# Designing an antibody Fv against a Streptomyces ArsR family transcriptional regulator

Target sequence: MNREGPVVLVDGEGVPVPEPLGKLIGFARARILILLDTPRSTSDLVALGGQALGSVGNHLKVLRDACLVERQRVGRSVLYRRTDVGEIIVKASER

Starting Fv, with each chain numbered sequentially: VH: QVQLVESGAEVKKPGSSVKVSCKASGGNFSKYDFSWVRQAPGRGLEWMGRFFVPDDDTNYAQNFPGRVTITADKSTSTVYMELRSLTSDDTAVYYCAREYRIDGLDVWGQGTMVTVSS VL: AIRMTQSPSTLSASVGDRVTITCRASQTVLHDLAWYQQKPGKAPKLLIYDADKLASGVPSRFSGSGSGTEFTLTISSLQPDDFATYYCQQLGEDSQYTFGQGTRLEIK

A model of the two together, with the target as the first chain:
Amino acid sequence: MNREGPVVLVDGEGVPVPEPLGKLIGFARARILILLDTPRSTSDLVALGGQALGSVGNHLKVLRDACLVERQRVGRSVLYRRTDVGEIIVKASER
Amino acid sequence: QVQLVESGAEVKKPGSSVKVSCKASGGNFSKYDFSWVRQAPGRGLEWMGRFFVPDDDTNYAQNFPGRVTITADKSTSTVYMELRSLTSDDTAVYYCAREYRIDGLDVWGQGTMVTVSS
Amino acid sequence: AIRMTQSPSTLSASVGDRVTITCRASQTVLHDLAWYQQKPGKAPKLLIYDADKLASGVPSRFSGSGSGTEFTLTISSLQPDDFATYYCQQLGEDSQYTFGQGTRLEIK
């Protein structure tokens, strides 16, 4: 068994968020960072997380400005993903 | 340090094609998108399309259906734009410009004047 | 494609004035908006990207703000070098990279 046990705090939207991460950056923003365990578009994040597109966009801007998230255009889509620093913060919060 | 140098001005007849080149120097060619943007005399800027060098991917403006082809040659760090079936409405300055990860067009070529007249 | 409309089309101002130019999108472009300055006979120059980030080498009197469908470019104290035409451009998810029609800033 190599899986670390997550510290899970459900913020009422059904996406588990580690409590320390949610307290650090806010639960709505933390949910987006958690959902970026794989590259996703804004449409994917809206569908999976249930926040309005404008709110998703605002959170992504903050995360990108903080260098926790990056993006690239792939064909006609813009895909967001965690940076190495973003991965580290998420993993640290799950301990 | 980073420069985009375009090919020289062209005079073309209606119905013909033009191919403009854009040579990049002083940067990592393989990291960027390259866009083509045109500007008719006294008019605004019109985006034509882009080439994403890392994936050899293209995307074209809907205003040029089937008329534009954008290609690149990594060995020479050069991007090309071909516009076919020219009309007098295609008389414009054609710019190449590069972009990093949706951060806007941060380096521009000097522009290539293409004149289409009979 | 997402339409981008700038206002005003022409603006007359004096050195030292605070100038604001607006850009409206027909659909949300989130924060994916850039501003450019263009002088006659020259290629455009990137001023602002990602709605509010100042491009390298651009004076701090330039600033951008907004998100979604409404954006502004502000010049806090107009300098002689700032008389030019300004364009916004959306880089949003329709992949059409549409420019606004431009705003010509003229000396009063």

All structures and outcomes here are computed, and every statement about binding comes from prediction rather than measurement.

## The heavy-chain loops and CDR-L2

Q: What does H:D55Y/H:R101Q do? (H: and L: mark the heavy and light chains; unprefixed residues are the target's.)

A: Predicted affinity rises. In CDR-H2, H:D55 had no steady contact, whereas the tyrosine lies against R73, V74 and G75 and hydrogen-bonds to the R73 backbone. In CDR-H3, H:R101 gives up a salt bridge with E70, and the glutamine packs against Q72 and hydrogen-bonds with the R73 backbone. Shedding a positive charge may also suit this arginine-rich surface. Neither mutation can be credited alone, and both are carried forward.

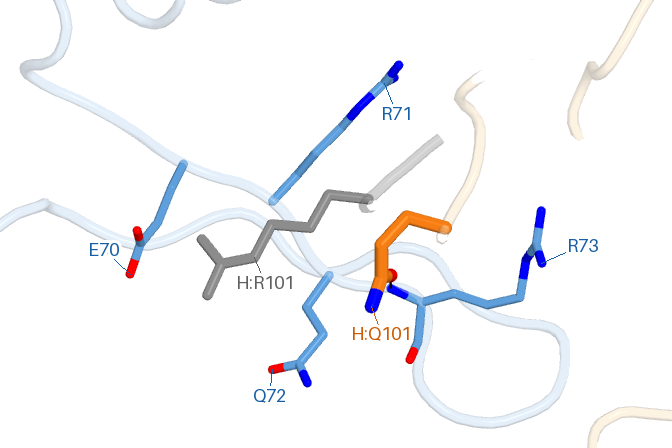
H:R101Q beside target E70, R71, Q72 and R73, with the old side chain gray, the new one orange and the target's residues blue. Here and below, any dashes link polar atoms that lie close in one sampled model; the text follows the consensus of the predictions, so the two can differ.

Q: What happens with H:T58S in CDR-H2?

A: The modelled interaction is essentially unchanged. Both residues hydrogen-bond to R76 through their own backbone, so threonine's methyl group seems dispensable. H:T58 stays.

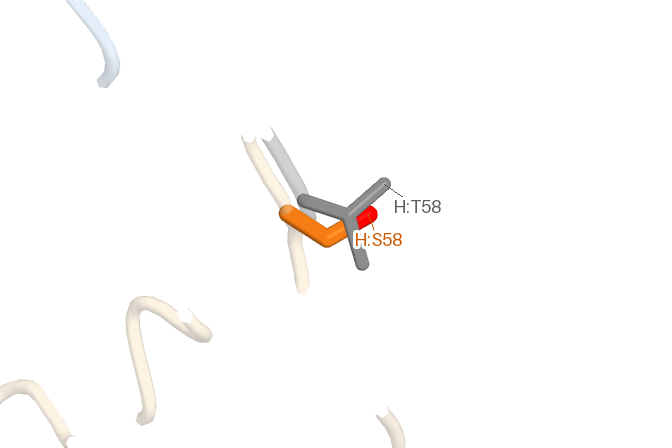
H:T58S, with no target residue near enough to be drawn.

Q: How does L:D52Y in CDR-L2 fare?

A: Predicted affinity falls sharply. The aspartate formed a salt bridge with K61, although it sat near the like-charged D65. Tyrosine packs against both and hydrogen-bonds to D65, but cannot pair with the lysine's charge. The backbone hydrogen bond from L:D50 to K61 also goes, as do some heavy-chain contacts with R73. The charge pair appears to be worth more than the added packing, and L:D52 stays.

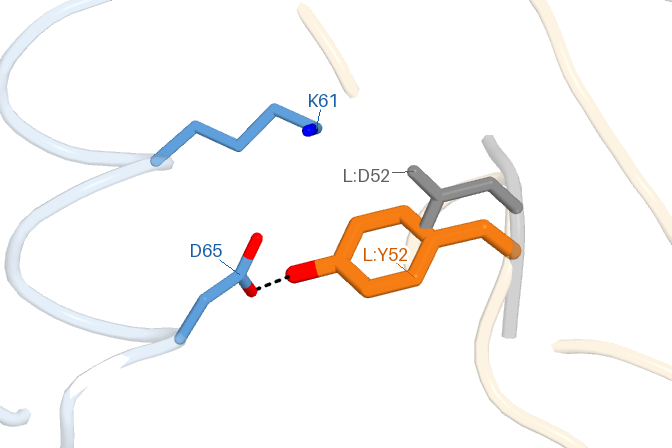
L:D52Y beside target K61 and D65.

Q: What about H:N59L/L:D52P?

A: The modelled interaction gets weaker, and the pair is dropped. H:59 only grazes R76, as either asparagine or leucine. Proline at L:52 hardly reaches K61, so the salt bridge is lost again. That is a plausible cause, though this double mutant does not isolate it.

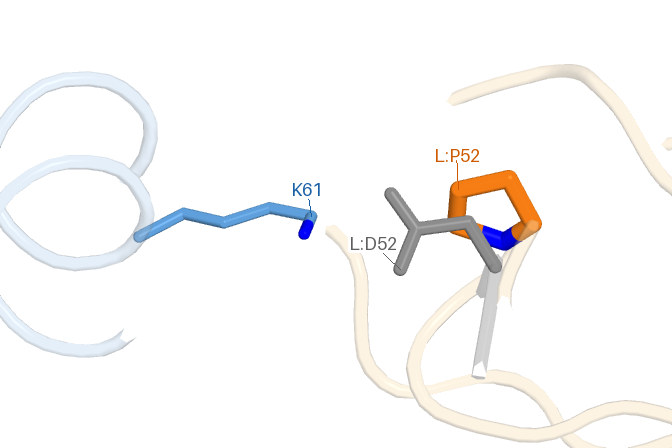
L:D52P beside target K61.

Q: How does H:T58Q compare with the best design so far?

A: Predicted affinity holds about level. Glutamine makes no steady contact, the backbone hydrogen bond to R76 disappears, and H:F52 stops packing against that arginine. These contacts seem to contribute little. The threonine is retained.

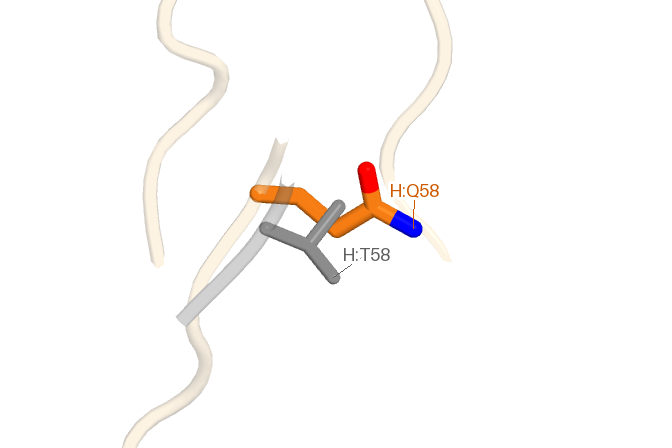
H:T58Q, with no target residue close enough to show.

Q: What comes of H:D57Y/H:N59E in CDR-H2?

A: There is no appreciable change in the modelled interaction. Both original residues only brushed R76. Now the tyrosine rests on G75 and the glutamate forms a salt bridge with R76, but H:D33 loses its salt bridge with R73 and H:Y55 its hydrogen bond to the R73 backbone. Gains and losses may cancel, and neither mutation is kept.

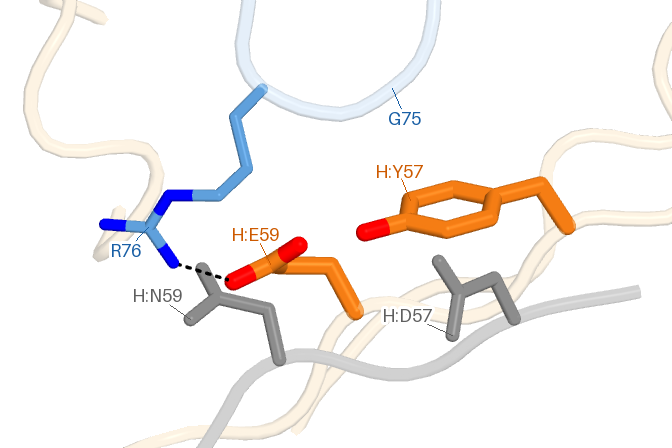
H:D57Y/H:N59E beside target G75 and R76.

Q: What is the effect of H:Q101Y in CDR-H3?

A: Predicted affinity falls. Tyrosine still packs against Q72 but loses the hydrogen bonds that glutamine made with R73. A flexible amide, able to both donate and accept hydrogen bonds, probably fits the edge of this target strand better than a bulky ring. H:Q101 remains.

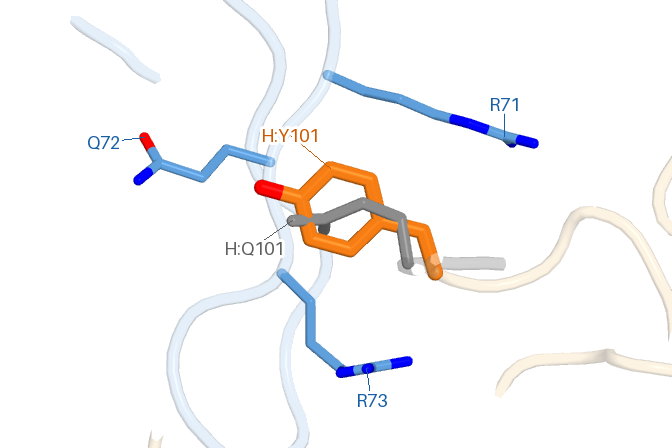
H:Q101Y beside target R71, Q72 and R73.

Q: What does H:F52L do in CDR-H2?

A: The modelled interaction stays much the same. Phenylalanine packed against R73 and R76, while the smaller leucine only skims R73 and G75. In this pose the ring's packing seems to add little. The best design so far keeps H:F52.

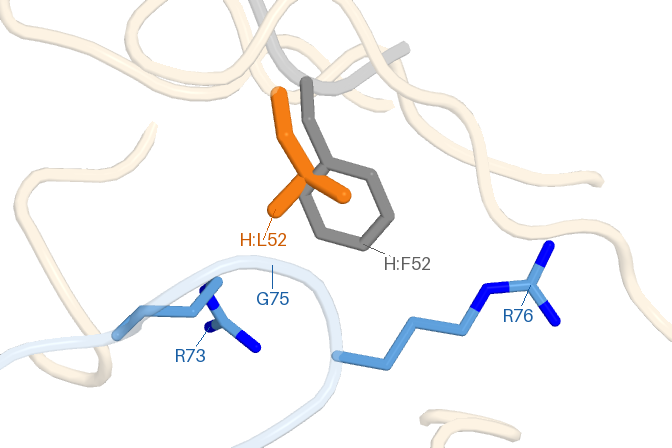
H:F52L beside target R73, G75 and R76.

Q: How does H:Q101W/L:D50Q turn out?

A: The modelled interaction gets much weaker, and the mutant is discarded. No reliable pose emerges, so its contacts cannot be read. It replaces the glutamine that hydrogen-bonded with R73 and neutralizes the CDR-L2 aspartate that formed salt bridges with K61, R64 and R71. Either change could be costly.

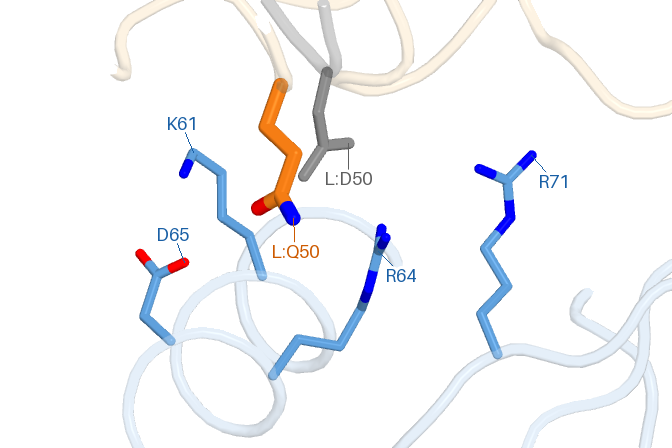
L:D50Q beside target K61, R64, D65 and R71.

## CDR-L3 and CDR-L1

Q: What follows from L:S95L in CDR-L3?

A: The modelled interaction gets stronger. Serine made only glancing contact with R76, whereas leucine packs against it. Arginine has a hydrocarbon stretch beneath its charged tip, and covering that may explain the gain, which comes even though H:E99 loses a salt bridge and H:Q101 a backbone hydrogen bond with R73. L:S95L joins the best design so far.

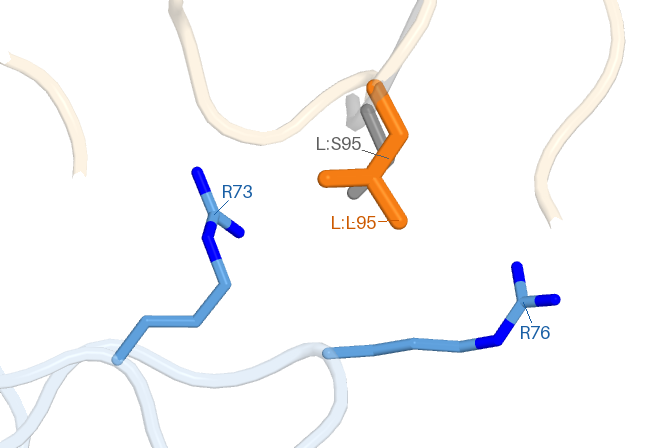
L:S95L beside target R73 and R76.

Q: And L:H31Y in CDR-L1?

A: Predicted affinity scarcely moves. Both rings pack against N58 and K61 on the target's helix, and tyrosine adds a hydrogen bond to N58 without evident benefit. Either ring seems to serve, and L:H31 stays.

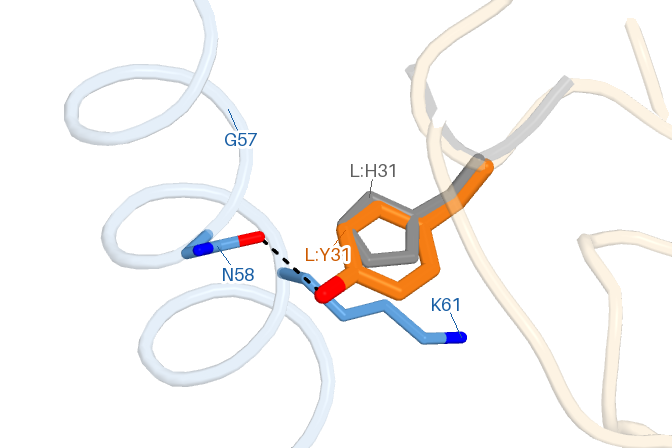
L:H31Y beside target G57, N58 and K61.

Q: What does L:Q96P do in CDR-L3?

A: Predicted affinity rises. Neither residue has a steady target contact, so direct contacts do not explain it. Proline restricts the backbone and may favor a useful loop shape. The pose shifts: H:D33 now hydrogen-bonds to Q72, H:F52 packs against Q72, and H:R50 packs against R73. Meanwhile H:Y55 loses its hydrogen bond to R73 and its packing on G75, and H:D57 loses a salt bridge with R76. The proline is carried forward.

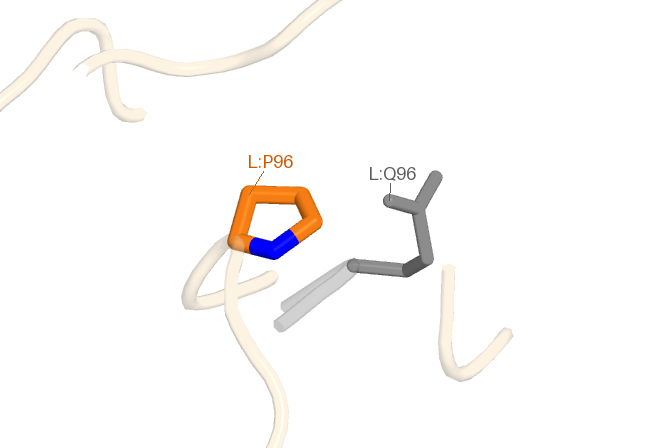
L:Q96P, with no target residue within drawing range.

## CDR-H2 beside Q72 to G75

Q: What does H:F52L do on this background?

A: This time predicted affinity falls. The phenylalanine had been packing against Q72, but leucine contacts G75 instead and the pose moves again. H:D33 trades its hydrogen bond to Q72 for a salt bridge with R73, and H:D57 lets go of V74 and G75. The ring probably helps support the pose reached with L:P96, which would explain why a previously neutral mutation now has a cost. H:F52 is kept.

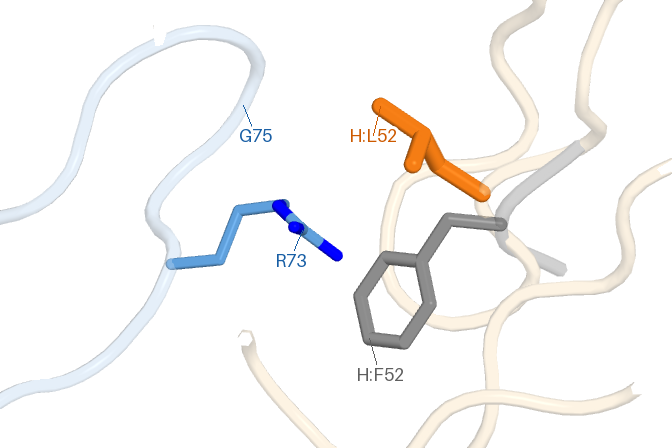
H:F52L beside target R73 and G75, with the old binder laid onto the new pose.

Q: How does H:D57L fare?

A: The modelled interaction weakens. Both side chains pack against V74, but leucine cannot make the aspartate's hydrogen bond to the G75 backbone. The hydrogen bond from H:D33 to Q72 and the salt bridge from H:D103 to R71 also go. The aspartate seems to matter in this pose, unlike the earlier one, where it was peripheral and was replaced without net cost in H:D57Y/H:N59E. H:D57 stays.

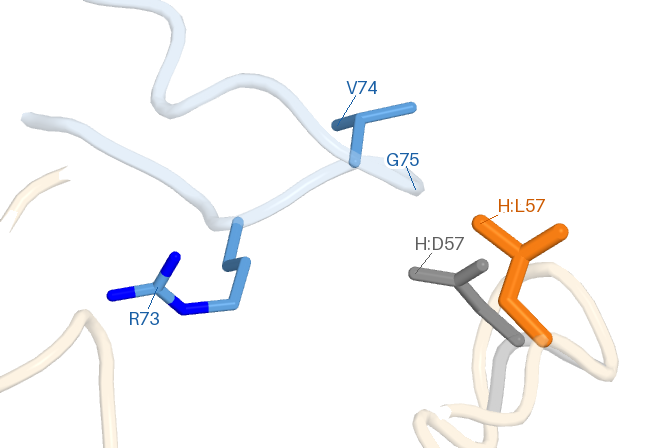
H:D57L beside target R73, V74 and G75.

## The loops around R64, R71 and R73

Q: What happens with L:E93A/L:Y97R in CDR-L3?

A: Predicted affinity drops. Alanine preserves the backbone hydrogen bond to R73 and the packing against V78, but loses glutamate's hydrogen bond to T42. L:Y97 both packed against R73 and hydrogen-bonded to it, whereas arginine merely puts a like charge nearby. Repulsion and lost contacts could each contribute, and neither mutation is adopted.

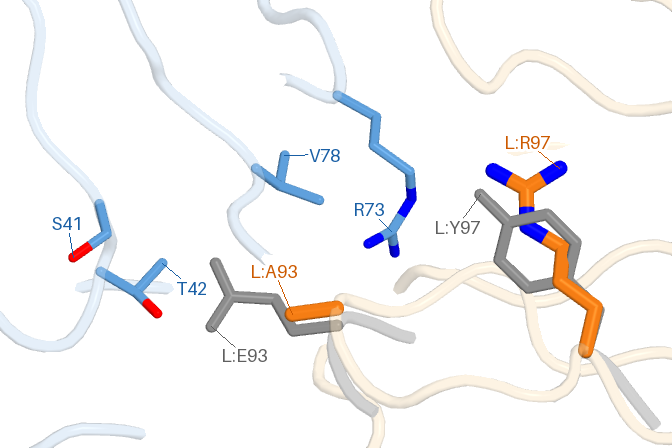
L:E93A/L:Y97R beside target S41, T42, R73 and V78.

Q: What is the result of H:D33N/L:D50G?

A: The modelled interaction becomes far weaker, and the pair is set aside. In CDR-H1, asparagine does not maintain H:D33's hydrogen bond to Q72. Glycine at L:50 keeps the backbone hydrogen bond to K61 but loses the salt bridges with R64 and R71. H:Q101 also loses hydrogen bonds to E70 and the R71 backbone. Both mutants that remove L:D50 fare very poorly, suggesting that its charge matters, although each carries another mutation.

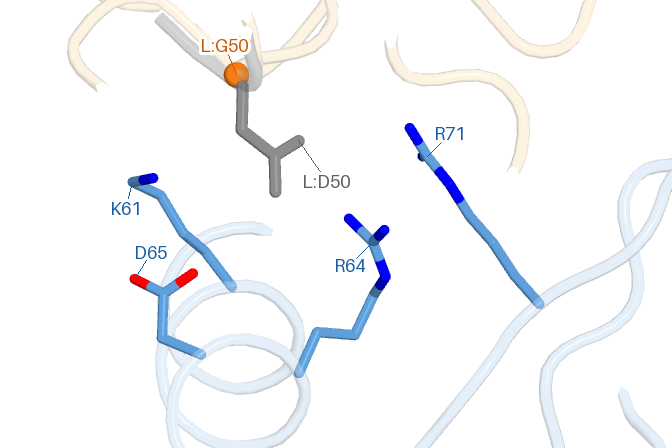
L:D50G beside target K61, R64, D65 and R71.

## What the predictions favor

The best design overall carries H:D55Y/H:R101Q/L:S95L/L:Q96P. Its predicted affinity is far above that of the starting Fv, and its interface is modelled with confidence.

Final sequence: VH: QVQLVESGAEVKKPGSSVKVSCKASGGNFSKYDFSWVRQAPGRGLEWMGRFFVPYDDTNYAQNFPGRVTITADKSTSTVYMELRSLTSDDTAVYYCAREYQIDGLDVWGQGTMVTVSS VL: AIRMTQSPSTLSASVGDRVTITCRASQTVLHDLAWYQQKPGKAPKLLIYDADKLASGVPSRFSGSGSGTEFTLTISSLQPDDFATYYCQQLGEDLPYTFGQGTRLEIK

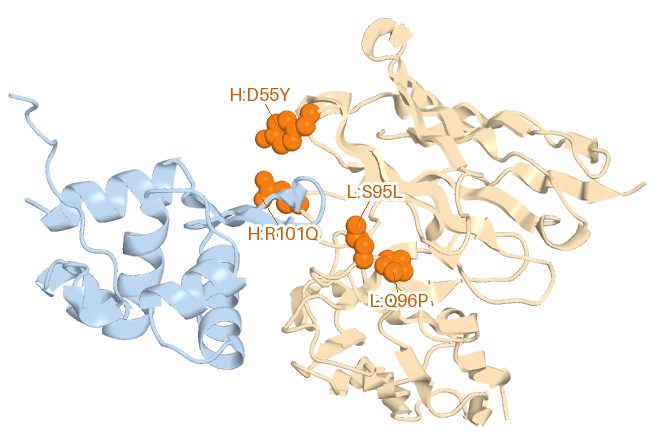
The whole final complex, with the target pale blue, the binder pale orange and the side chains that differ from the start as orange spheres.

Against the target's K61, R64 and R71, the predictions favor acidic side chains. L:D52 pairs with K61, L:D50 with R64 and R71, and L:D32 and H:D103 with R71. Histidine or tyrosine at L:31 can cover N58 and K61.

Along E70 to G75, they favor hydrogen-bonding side chains supported by packing. H:Q101 bonds to E70 and the R71 backbone, H:D33 to Q72 and H:D57 to the G75 backbone, while H:F52 and H:Y55 lie against Q72 and V74. In CDR-L3, L:L95 and L:Y97 cover R73 in the final pose, L:E93 reaches T42, and proline at L:96 appears to help indirectly.

The predictions argue against removing the CDR-L2 aspartates, placing a large aromatic at H:101, or trading CDR-L3's polar contacts for another positive charge beside R73. In the final pose they also disfavor leucine at H:52 or H:57, so a position that tolerates change in one pose needs checking again once the pose moves.